# Nanobody variants against a MoaD/ThiS family protein

The target is a MoaD/ThiS family protein from a Euryarchaeota archaeon.

Target sequence: MIHLTLLLYGPLQDQFGKKQMTMEIPENTTVLSLLAHLNLDPNLVKVAVNGQIVAKTLILVEESEIALLPPVSGG

Starting nanobody, numbered sequentially along the chain: EVQLVESGGGVVQPGGSLRLSCAASGFTFSSYDMSWVRQAPGKGPEWVSSISKDGVMKLYADSVKGRFTISRDNSKNTLYLQMNSLRPEDTALYYCARDPNLTRLLRLEVDLKHSSQGTLVTVSS

The two are predicted to dock like this:
């Protein structure tokens, strides 16, 4: 299991009611799977891992800071 | 009818541990994300933790991270909360809730009706 800090931006703060939270997931979880568990459409969210925009196929293997960036106009 | 029955609360000293259970019936438990919410005396409800329907992803409020562990057993229709290193500020009525999606109860803006009474946790020396 790895612990992630999930950072929420823009309309996602309203949707989640928080600016950040701690997430616990197994090793080898993909960004795509993380978004699916959060019930987020991957086409409507950009993801940054430790400050770098990543592909949804990225495999999360270590404790990281995950930023979820919504589209400008919402979704 | 959806039913959620909490148990495992009690009185414990600071630094102690408790394990809460939530028995679910009246719906397909494995198809729903689940959450723990607490309400301290004189305060509004506070989201504590959520777990995805497959048990893979767990979310924690900053106030409980590193001390509480949420889990579920879909074969037994039961949700759990292991609470370690308890503090007086953890004193509250704890109740579980079915979450239509993982993030709904984080906001506590939903007028969540629960038919359960919850389980009382009192942390005091």
């Amino acid at each position: 299991m790895i612990h992630l800090t999930l950072l929420l931006y823009g309309p996602l703060q309203d949707q989640f009611g928080k600016k950040q939270m701690t997430m616990e997931i197994p090793e080898n979880t993909t960004v795509l799977s993380l978004l699916a568990h959060l019930n987020l459409d991957p086409n409507l969210v950009k993801v940054a891992v430790n400050g770098q925009i990543v592909a949804k196929t990225l495999i999360l293997v270590e404790e990281s800071e995950i930023a979820l960036l919504p589209p400008v106009s919402g979704g | 009818e959806v039913q959620l029955v909490e148990s495992g609360g009690g009185v414990v000293q600071p630094g102690g541990s408790l394990r809460l259970s939530c028995a679910a019936s009246g719906f397909t438990f494995s198809s729903y994300d689940m959450s723990w919410v607490r309400q301290a005396p004189g305060k509004g409800p506070e989201w504590v933790s959520s777990i995805s329907k497959d048990g893979v992803m767990k979310l924690y409020a900053d106030s409980v991270k590193g001390r509480f562990t949420i889990s579920r057993d879909n074969s037994k229709n039961t949700l759990y909360l292991q609470m370690n290193s308890l503090r007086p500020e953890d004193t509250a009525l704890y109740y579980c809730a079915r979450d239509p999606n993982l993030t709904r109860l984080l906001r506590l803006e939903v007028d969540l009706k629960h038919s359960s009474q919850g389980t009382l946790v009192t942390v005091s020396s």

All structures and binding changes here are computed predictions, not experimental observations.

## K58I + R107G

Q: Binder Lys58 pairs backbones with target Glu24, while binder Arg107 contacts target Asp14 through Gly17. Does K58I + R107G make a better binder than the starting baseline?

A: No, it is predicted to be poorer. No reliable pose emerges, so neither replacement can be singled out.

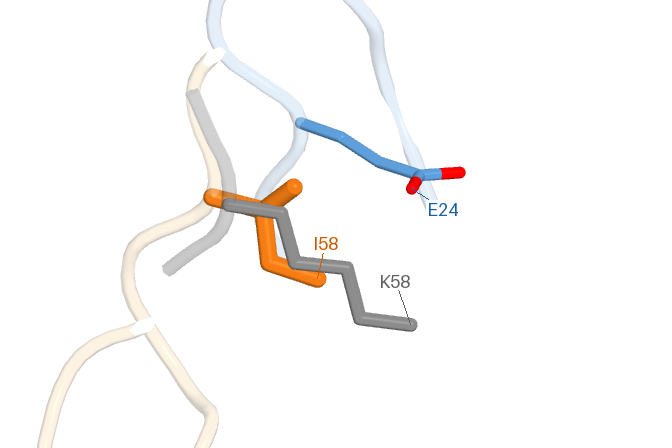
K58I beside target Glu24, overlaid on the baseline pose, with the old side chain gray, the new orange and the target blue. Only one of the repeated predictions is pictured each time, with dashes for its possible hydrogen bonds; the text follows the consensus of the predictions, so the two can differ.

## L59Y + N101Q

Q: Binder Leu59 rests on target strand residues Met21 and Met23, and binder Asn101 on target Asn39. Is L59Y + N101Q harmful or helpful?

A: Harmful, the prediction suggests. The pose is uncertain, but tyrosine may be too bulky beside the methionines.

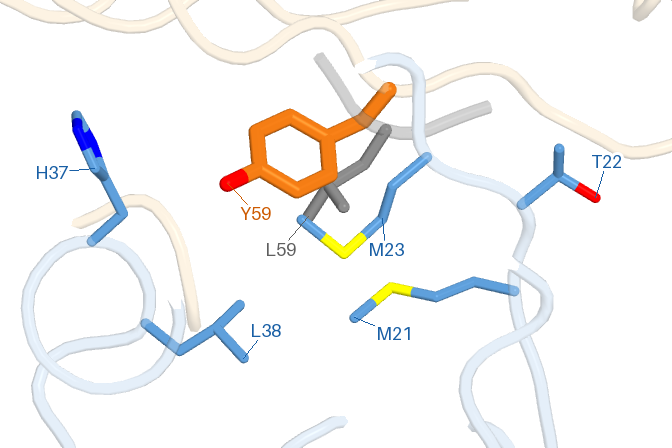
L59Y near target Met21, Met23 and Leu38.

## D54T + T103M

Q: Binder Asp54, in CDR2, hydrogen-bonds to target His37, and binder Thr103, in CDR3, touches target Phe16. Should D54T + T103M enhance or reduce affinity?

A: It is expected to reduce it. The binder has no dependable placement; losing aspartate's hydrogen bond is one possible cause.

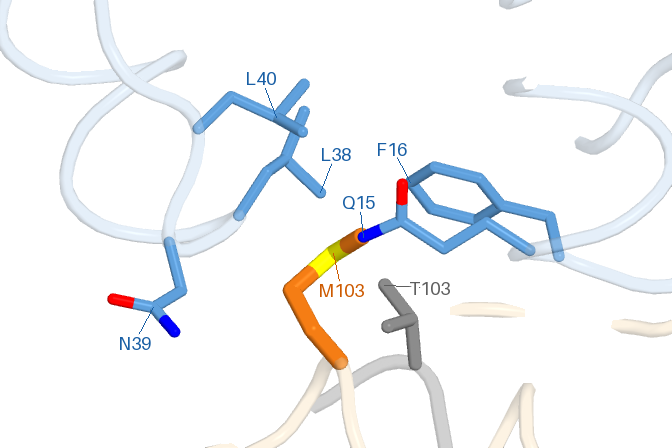
T103M near target Gln15, Phe16 and Asn39.

## S52W + L106V

Q: Binder Ser52 grazes target His37, and binder Leu106 lies against target Phe16 and Met21. Does S52W + L106V beat the baseline?

A: No, they are predicted to be on par, and the baseline stays. Trp52 packs against target His37, which loses binder Asp54 and Val56 as partners. Val106 keeps only target Phe16. Gains and losses may cancel.

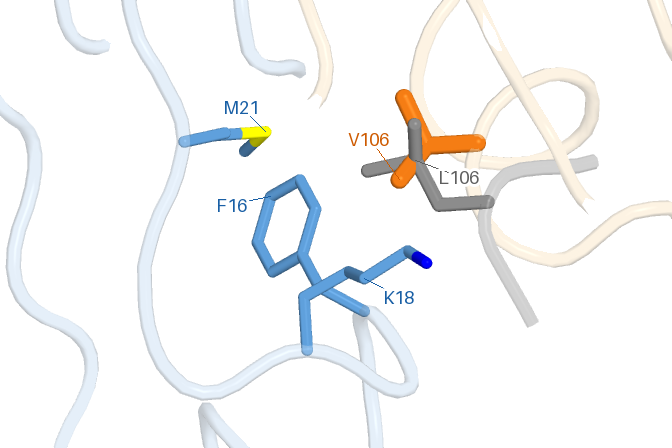
L106V near target Phe16, Lys18 and Met21.

## D33Y + M57L

Q: Binder Asp33, in CDR1, has no lasting contact, while binder Met57 nestles among target Met23, Ile25, His37 and Leu38. Does D33Y + M57L hurt or help?

A: It helps predicted binding greatly and becomes the baseline. Tyr33 hydrogen-bonds to the target's His37 backbone, Leu57 keeps methionine's partners, and binder Leu102 now meets target Leu38. Tyrosine's reach and leucine's lower flexibility could both contribute.

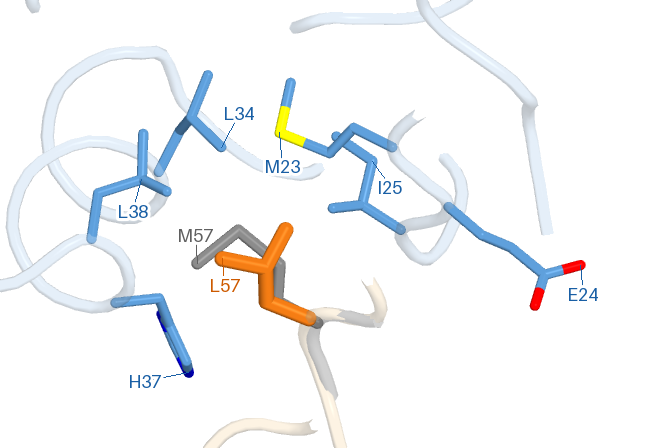
M57L among target Met23, Ile25, His37 and Leu38.

## Y33R + T103N

Q: Binder Tyr33 bonds to the target's His37 backbone, and binder Thr103 touches target helix residues Gln15 and Phe16. Should Y33R + T103N raise or lower affinity?

A: A steep fall is expected, with no convincing pose. Flexible, charged arginine may be a poor substitute for tyrosine's ring and hydroxyl.

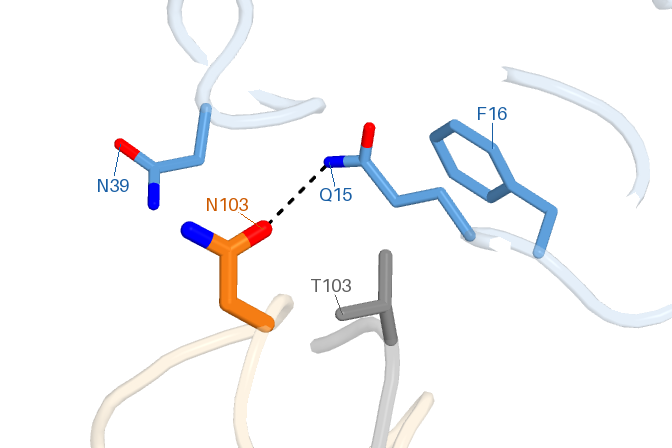
T103N near target Gln15, Phe16 and Asn39.

## L57K + L106I

Q: Binder Leu57 sits among target Met23, Ile25, His37 and Leu38. Binder Leu106 touches target Phe16 and Met21, and its backbone bonds to target Lys18. Is L57K + L106I an improvement?

A: No, predicted binding is far poorer. The pose is unresolved, but burying lysine's charge in a largely hydrophobic patch would probably be costly.

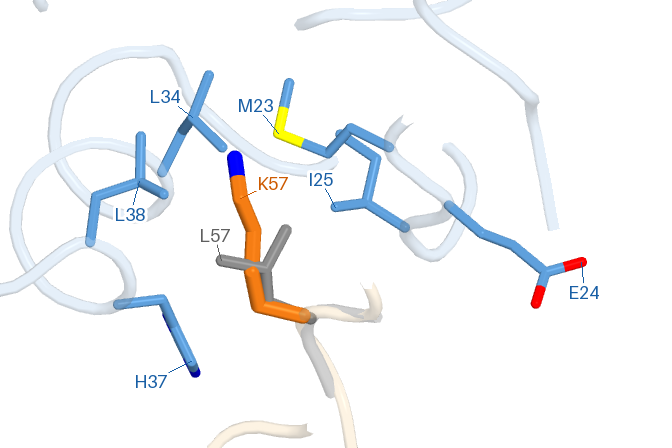
L57K overlaid on the baseline pose, near target Met23, Ile25 and Leu38.

## Y33Q + S52T

Q: Binder Tyr33 bonds to the backbone of target His37, a residue that binder Ser52 only brushes. Is Y33Q + S52T harmful or helpful?

A: Very harmful, as modelled. Thr52 packs against target His37, but Gln33 only skims target His37 and Asn39. The added packing apparently cannot make up for tyrosine's hydrogen bond.

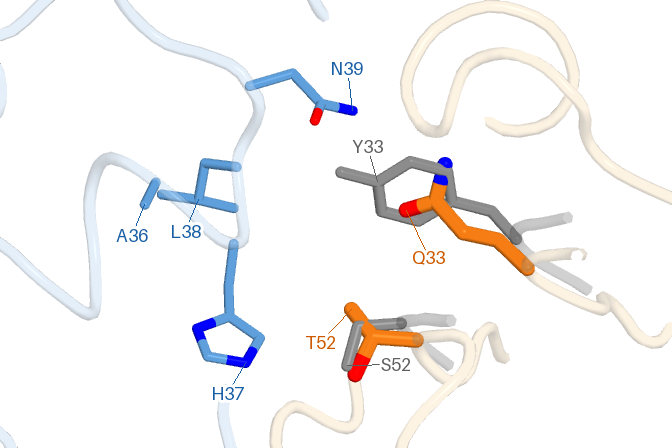
Y33Q + S52T near target His37 and Asn39.

## L59F + L102K

Q: Binder Leu59 touches target Met21, Met23 and Leu38, and binder Leu102 also meets that leucine. Should L59F + L102K enhance or reduce affinity?

A: It is expected to reduce it sharply, and no trustworthy pose is found. The ring may crowd the target strand, or lysine may bring charge to a greasy surface.

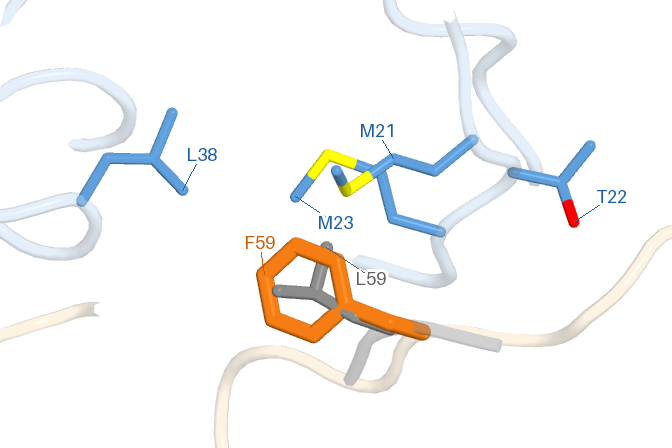
L59F near target Met21, Met23 and Leu38.

## V56L + K58R

Q: Binder Val56 touches target Pro26 and His37, and binder Lys58 lies along target Glu24, backbone bonded to backbone. Does V56L + K58R make a better binder?

A: Yes, it is predicted to, and it becomes the baseline. Leu56 keeps only target Pro26, while Arg58 retains the backbone pairing and reaches target Met1. Binder Tyr60 gains packing with target Glu24, though binder Leu59 loses target Met21. The larger side chains may cover this end of the strand better.

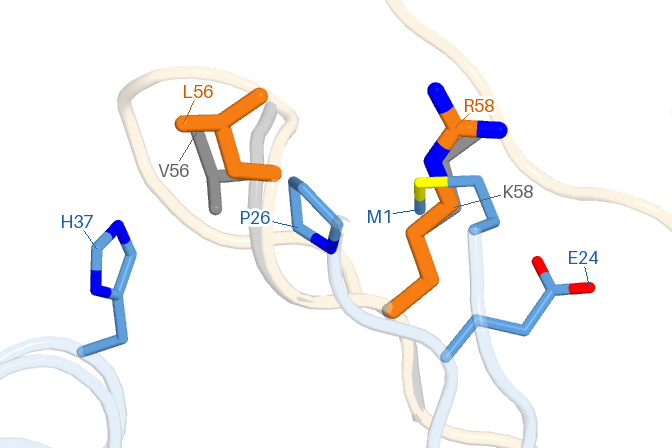
V56L + K58R near target Met1, Glu24, Pro26 and His37.

## L57N + L106I

Q: Binder Leu57 occupies the patch around target Met23 and Ile25, and binder Leu106 meets target Phe16, Lys18 and Met21. Does L57N + L106I hurt or help?

A: It hurts predicted binding badly, leaving the placement uncertain. Polar asparagine probably suits the patch poorly, although L106I accompanies both this replacement and L57K and could explain either loss.

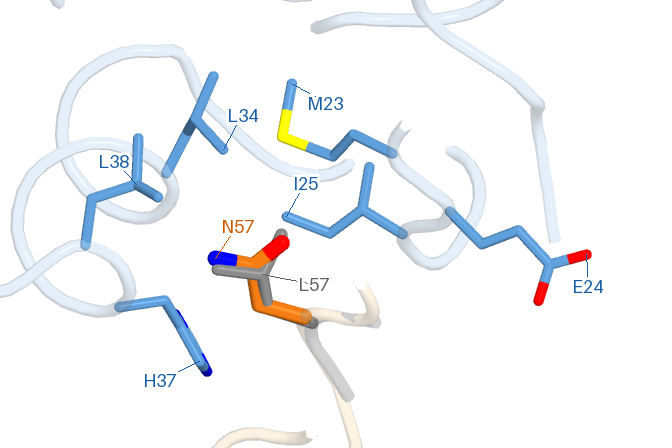
L57N overlaid on the baseline pose, near target Met23, Ile25 and Leu38.

## T103Y + L112P

Q: Binder Thr103 touches target Gln15 and Phe16, while binder Leu112 makes no consistent contact. Should T103Y + L112P raise or lower affinity?

A: A rise is expected, and this variant becomes the baseline. Tyr103 keeps threonine's packing, extends it to target Asn39, and hydrogen-bonds to target Gln15 and the Leu38 and Asn39 backbones. Binder Asn101's backbone also bonds to target Asn39. Bridging these target segments plausibly helps, though Pro112, still without a steady partner, could act indirectly.

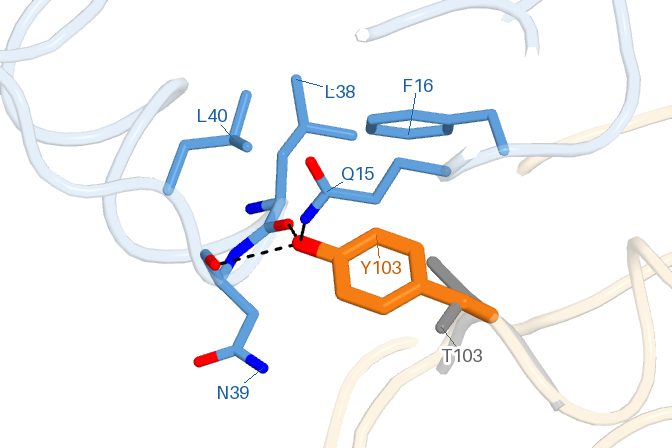
T103Y near target Gln15, Phe16, Leu38 and Asn39.

## N101Y + R107N

Q: Binder Asn101 bonds through its backbone to target Asn39, and binder Arg107 covers target Phe16 and Gly17. Does N101Y + R107N beat the baseline?

A: No, it is predicted to be much poorer. Asn107 bonds to the target's Gln15 backbone, but Tyr101 hardly reaches target Asn39. The lost bond and packing may outweigh the gain.

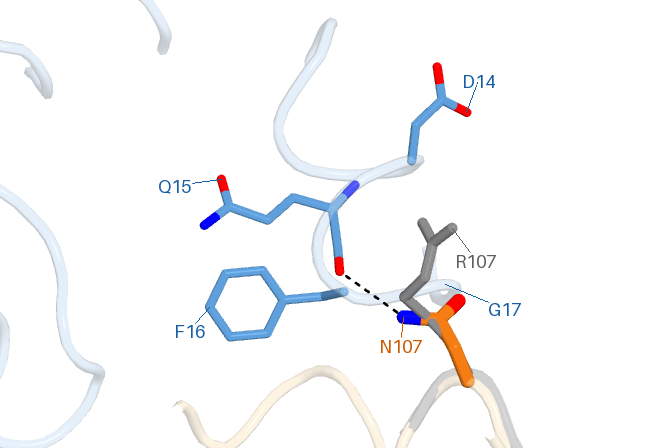
R107N near target Gln15, Phe16 and Gly17.

## Y33D + Y103T

Q: Binder Tyr33 bonds to target His37, and binder Tyr103 spans target Gln15 and Asn39. Is restoring the starting residues with Y33D + Y103T harmful or helpful?

A: Very harmful, by prediction. Asp33 merely grazes target Asn39, and Thr103 touches only target Phe16. The tyrosines' hydrogen bonds vanish, suggesting that these shorter side chains lack the reach.

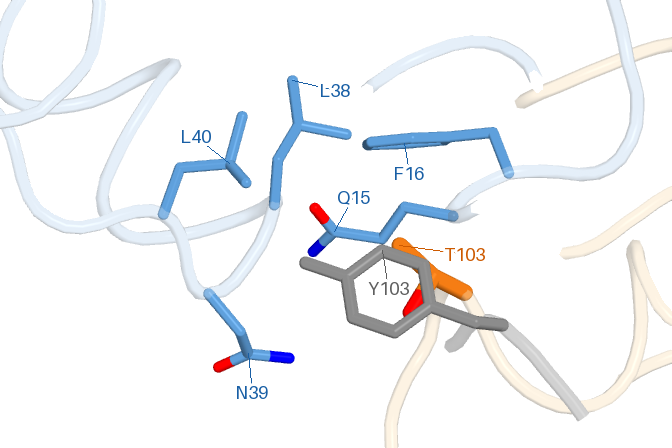
Y103T near target Gln15, Phe16 and Asn39.

## D54N + L106V

Q: Binder Asp54 hydrogen-bonds to target His37, and binder Leu106 rests on target Phe16 and Met21. Should D54N + L106V enhance or reduce affinity?

A: A large reduction is expected. Asn54 loses the bond, and Val106 touches only target Lys18. Either loss could matter, but L106V brings no net penalty alongside S52W, so its cost may depend on context.

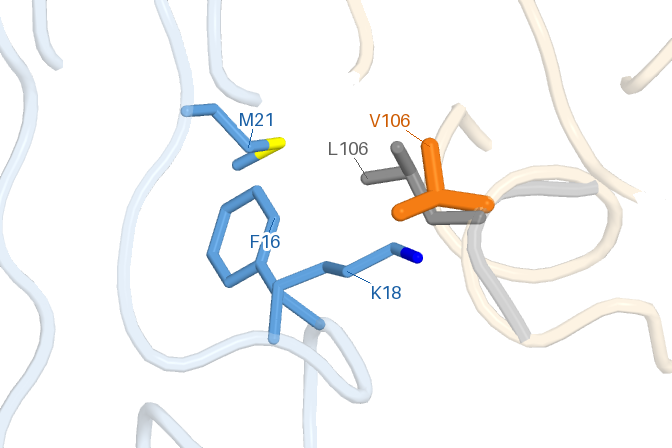
L106V beside target Phe16, Lys18 and Met21.

## R58K + L102F

Q: Binder Arg58 contacts target Met1 and Glu24, and binder Leu102 touches target Leu38. Is R58K + L102F the better binder?

A: No, its computed binding is far poorer. Lys58 keeps the backbone pairing but loses target Met1, while Phe102 adds target Phe16. Hydrogen bonds from binder Tyr60, Asn101 and Leu106 disappear, perhaps because the larger ring shifts the fit.

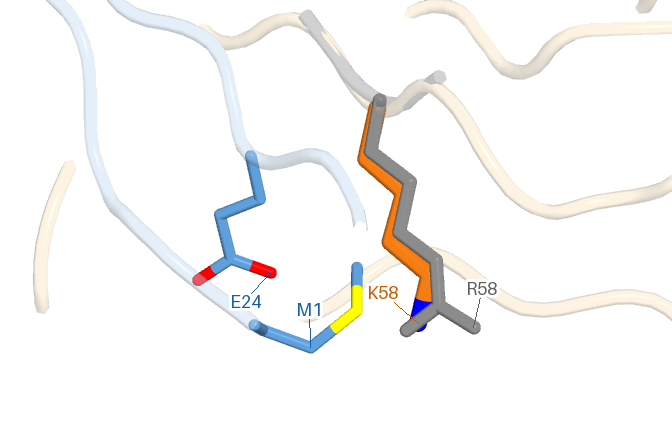
R58K near target Met1 and Glu24.

## Y103N + R107F

Q: Binder Tyr103 links target Gln15 and Phe16 with Leu38 and Asn39, while binder Arg107 lies over target Phe16 and Gly17. Does Y103N + R107F hurt or help?

A: It hurts considerably in the prediction. Asn103 touches only target Gln15, and Phe107 finds no stable partner. CDR3 probably loses much of its hold around target Phe16.

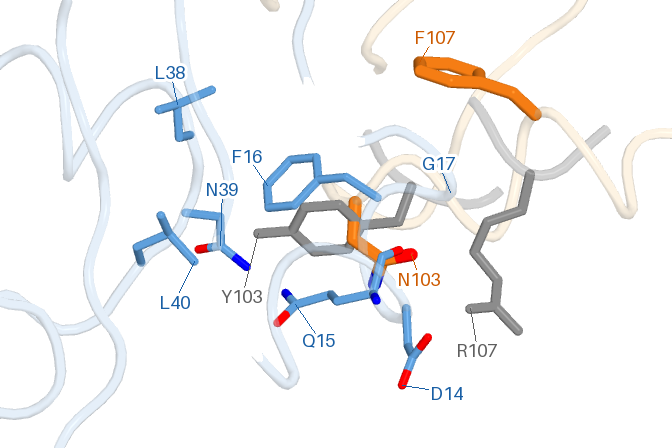
Y103N + R107F near target Gln15, Phe16, Gly17 and Asn39.

## L57Y + L59V

Q: Binder Leu57 contacts target Met23, Ile25, His37 and Leu38, and binder Leu59 meets target Met21 and Met23. Should L57Y + L59V raise or lower affinity?

A: It is expected to lower it greatly. Val59 keeps both methionines, but Tyr57 trades target Met23 and Leu38 for Pro26, Thr29 and Leu34. Binder Asp54 also loses its hydrogen bond. Tyrosine may be too large for leucine's niche.

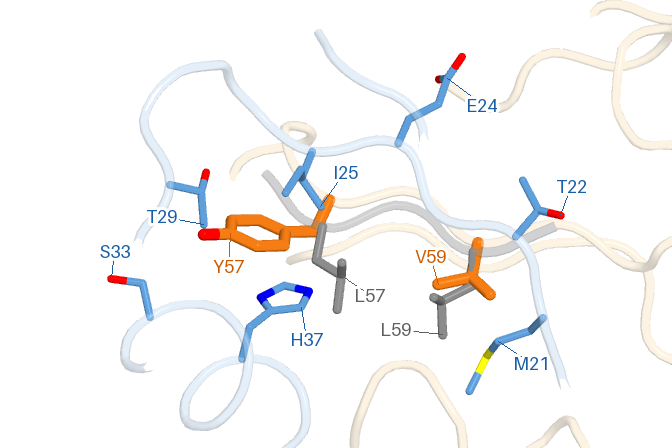
L57Y + L59V near target Met21, Ile25, Thr29 and His37.

## R58Q + L106F

Q: Binder Arg58 meets target Met1 and Glu24, and binder Leu106 fits against target Phe16 and Met21. Does R58Q + L106F improve on the baseline?

A: No, it is predicted to bind far more weakly. Without a credible pose, contacts cannot explain why, though phenylalanine might crowd the site.

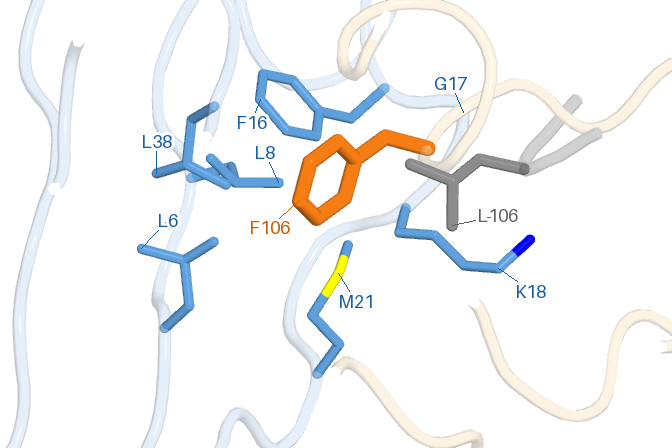
L106F overlaid on the baseline pose, near target Phe16, Lys18 and Met21.

## D33Y + V56L + M57L + K58R + T103Y + L112P

The best design carries these replacements. It is predicted to bind far better than the start, with a confidently modelled interface.

Final sequence: EVQLVESGGGVVQPGGSLRLSCAASGFTFSSYYMSWVRQAPGKGPEWVSSISKDGLLRLYADSVKGRFTISRDNSKNTLYLQMNSLRPEDTALYYCARDPNLYRLLRLEVDPKHSSQGTLVTVSS

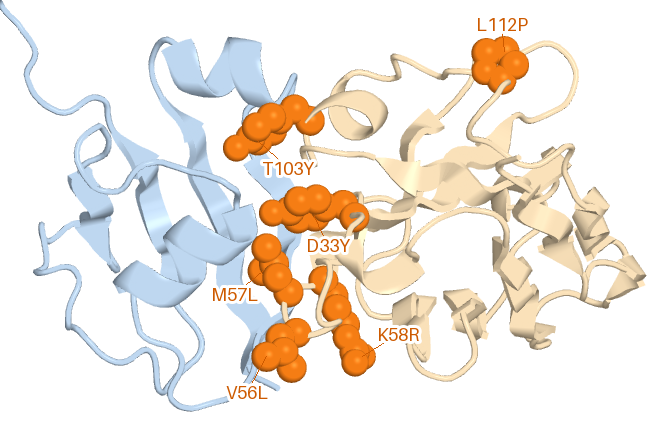
The final complex, with the target pale blue, the binder pale orange and side chains that differ from the start as orange spheres.

## What this target wants

Along the target strand, the predictions favor medium-sized hydrophobic side chains: binder Leu57 between target Met23, Ile25, His37 and Leu38, binder Leu59 on target Met21 and Met23, and binder Leu56 on neighboring target Pro26. Binder Arg58 and Tyr60 pair backbones with target Glu24 and Thr22.

At the target helices, they favor hydrogen-bonding side chains: binder Tyr33 and Asp54 at target His37, and binder Tyr103 bridging target Gln15 and Asn39. Binder Leu106 and Arg107 cover target Phe16, and binder Leu102 covers target Leu38.

The predictions argue against polar or charged residues at binder position 57, aromatic rings in place of its leucines at 57, 59, 102 and 106, and giving up its Tyr33, Asp54, Tyr103 or Arg107. Because every variant pairs replacements, each single-position preference remains an inference.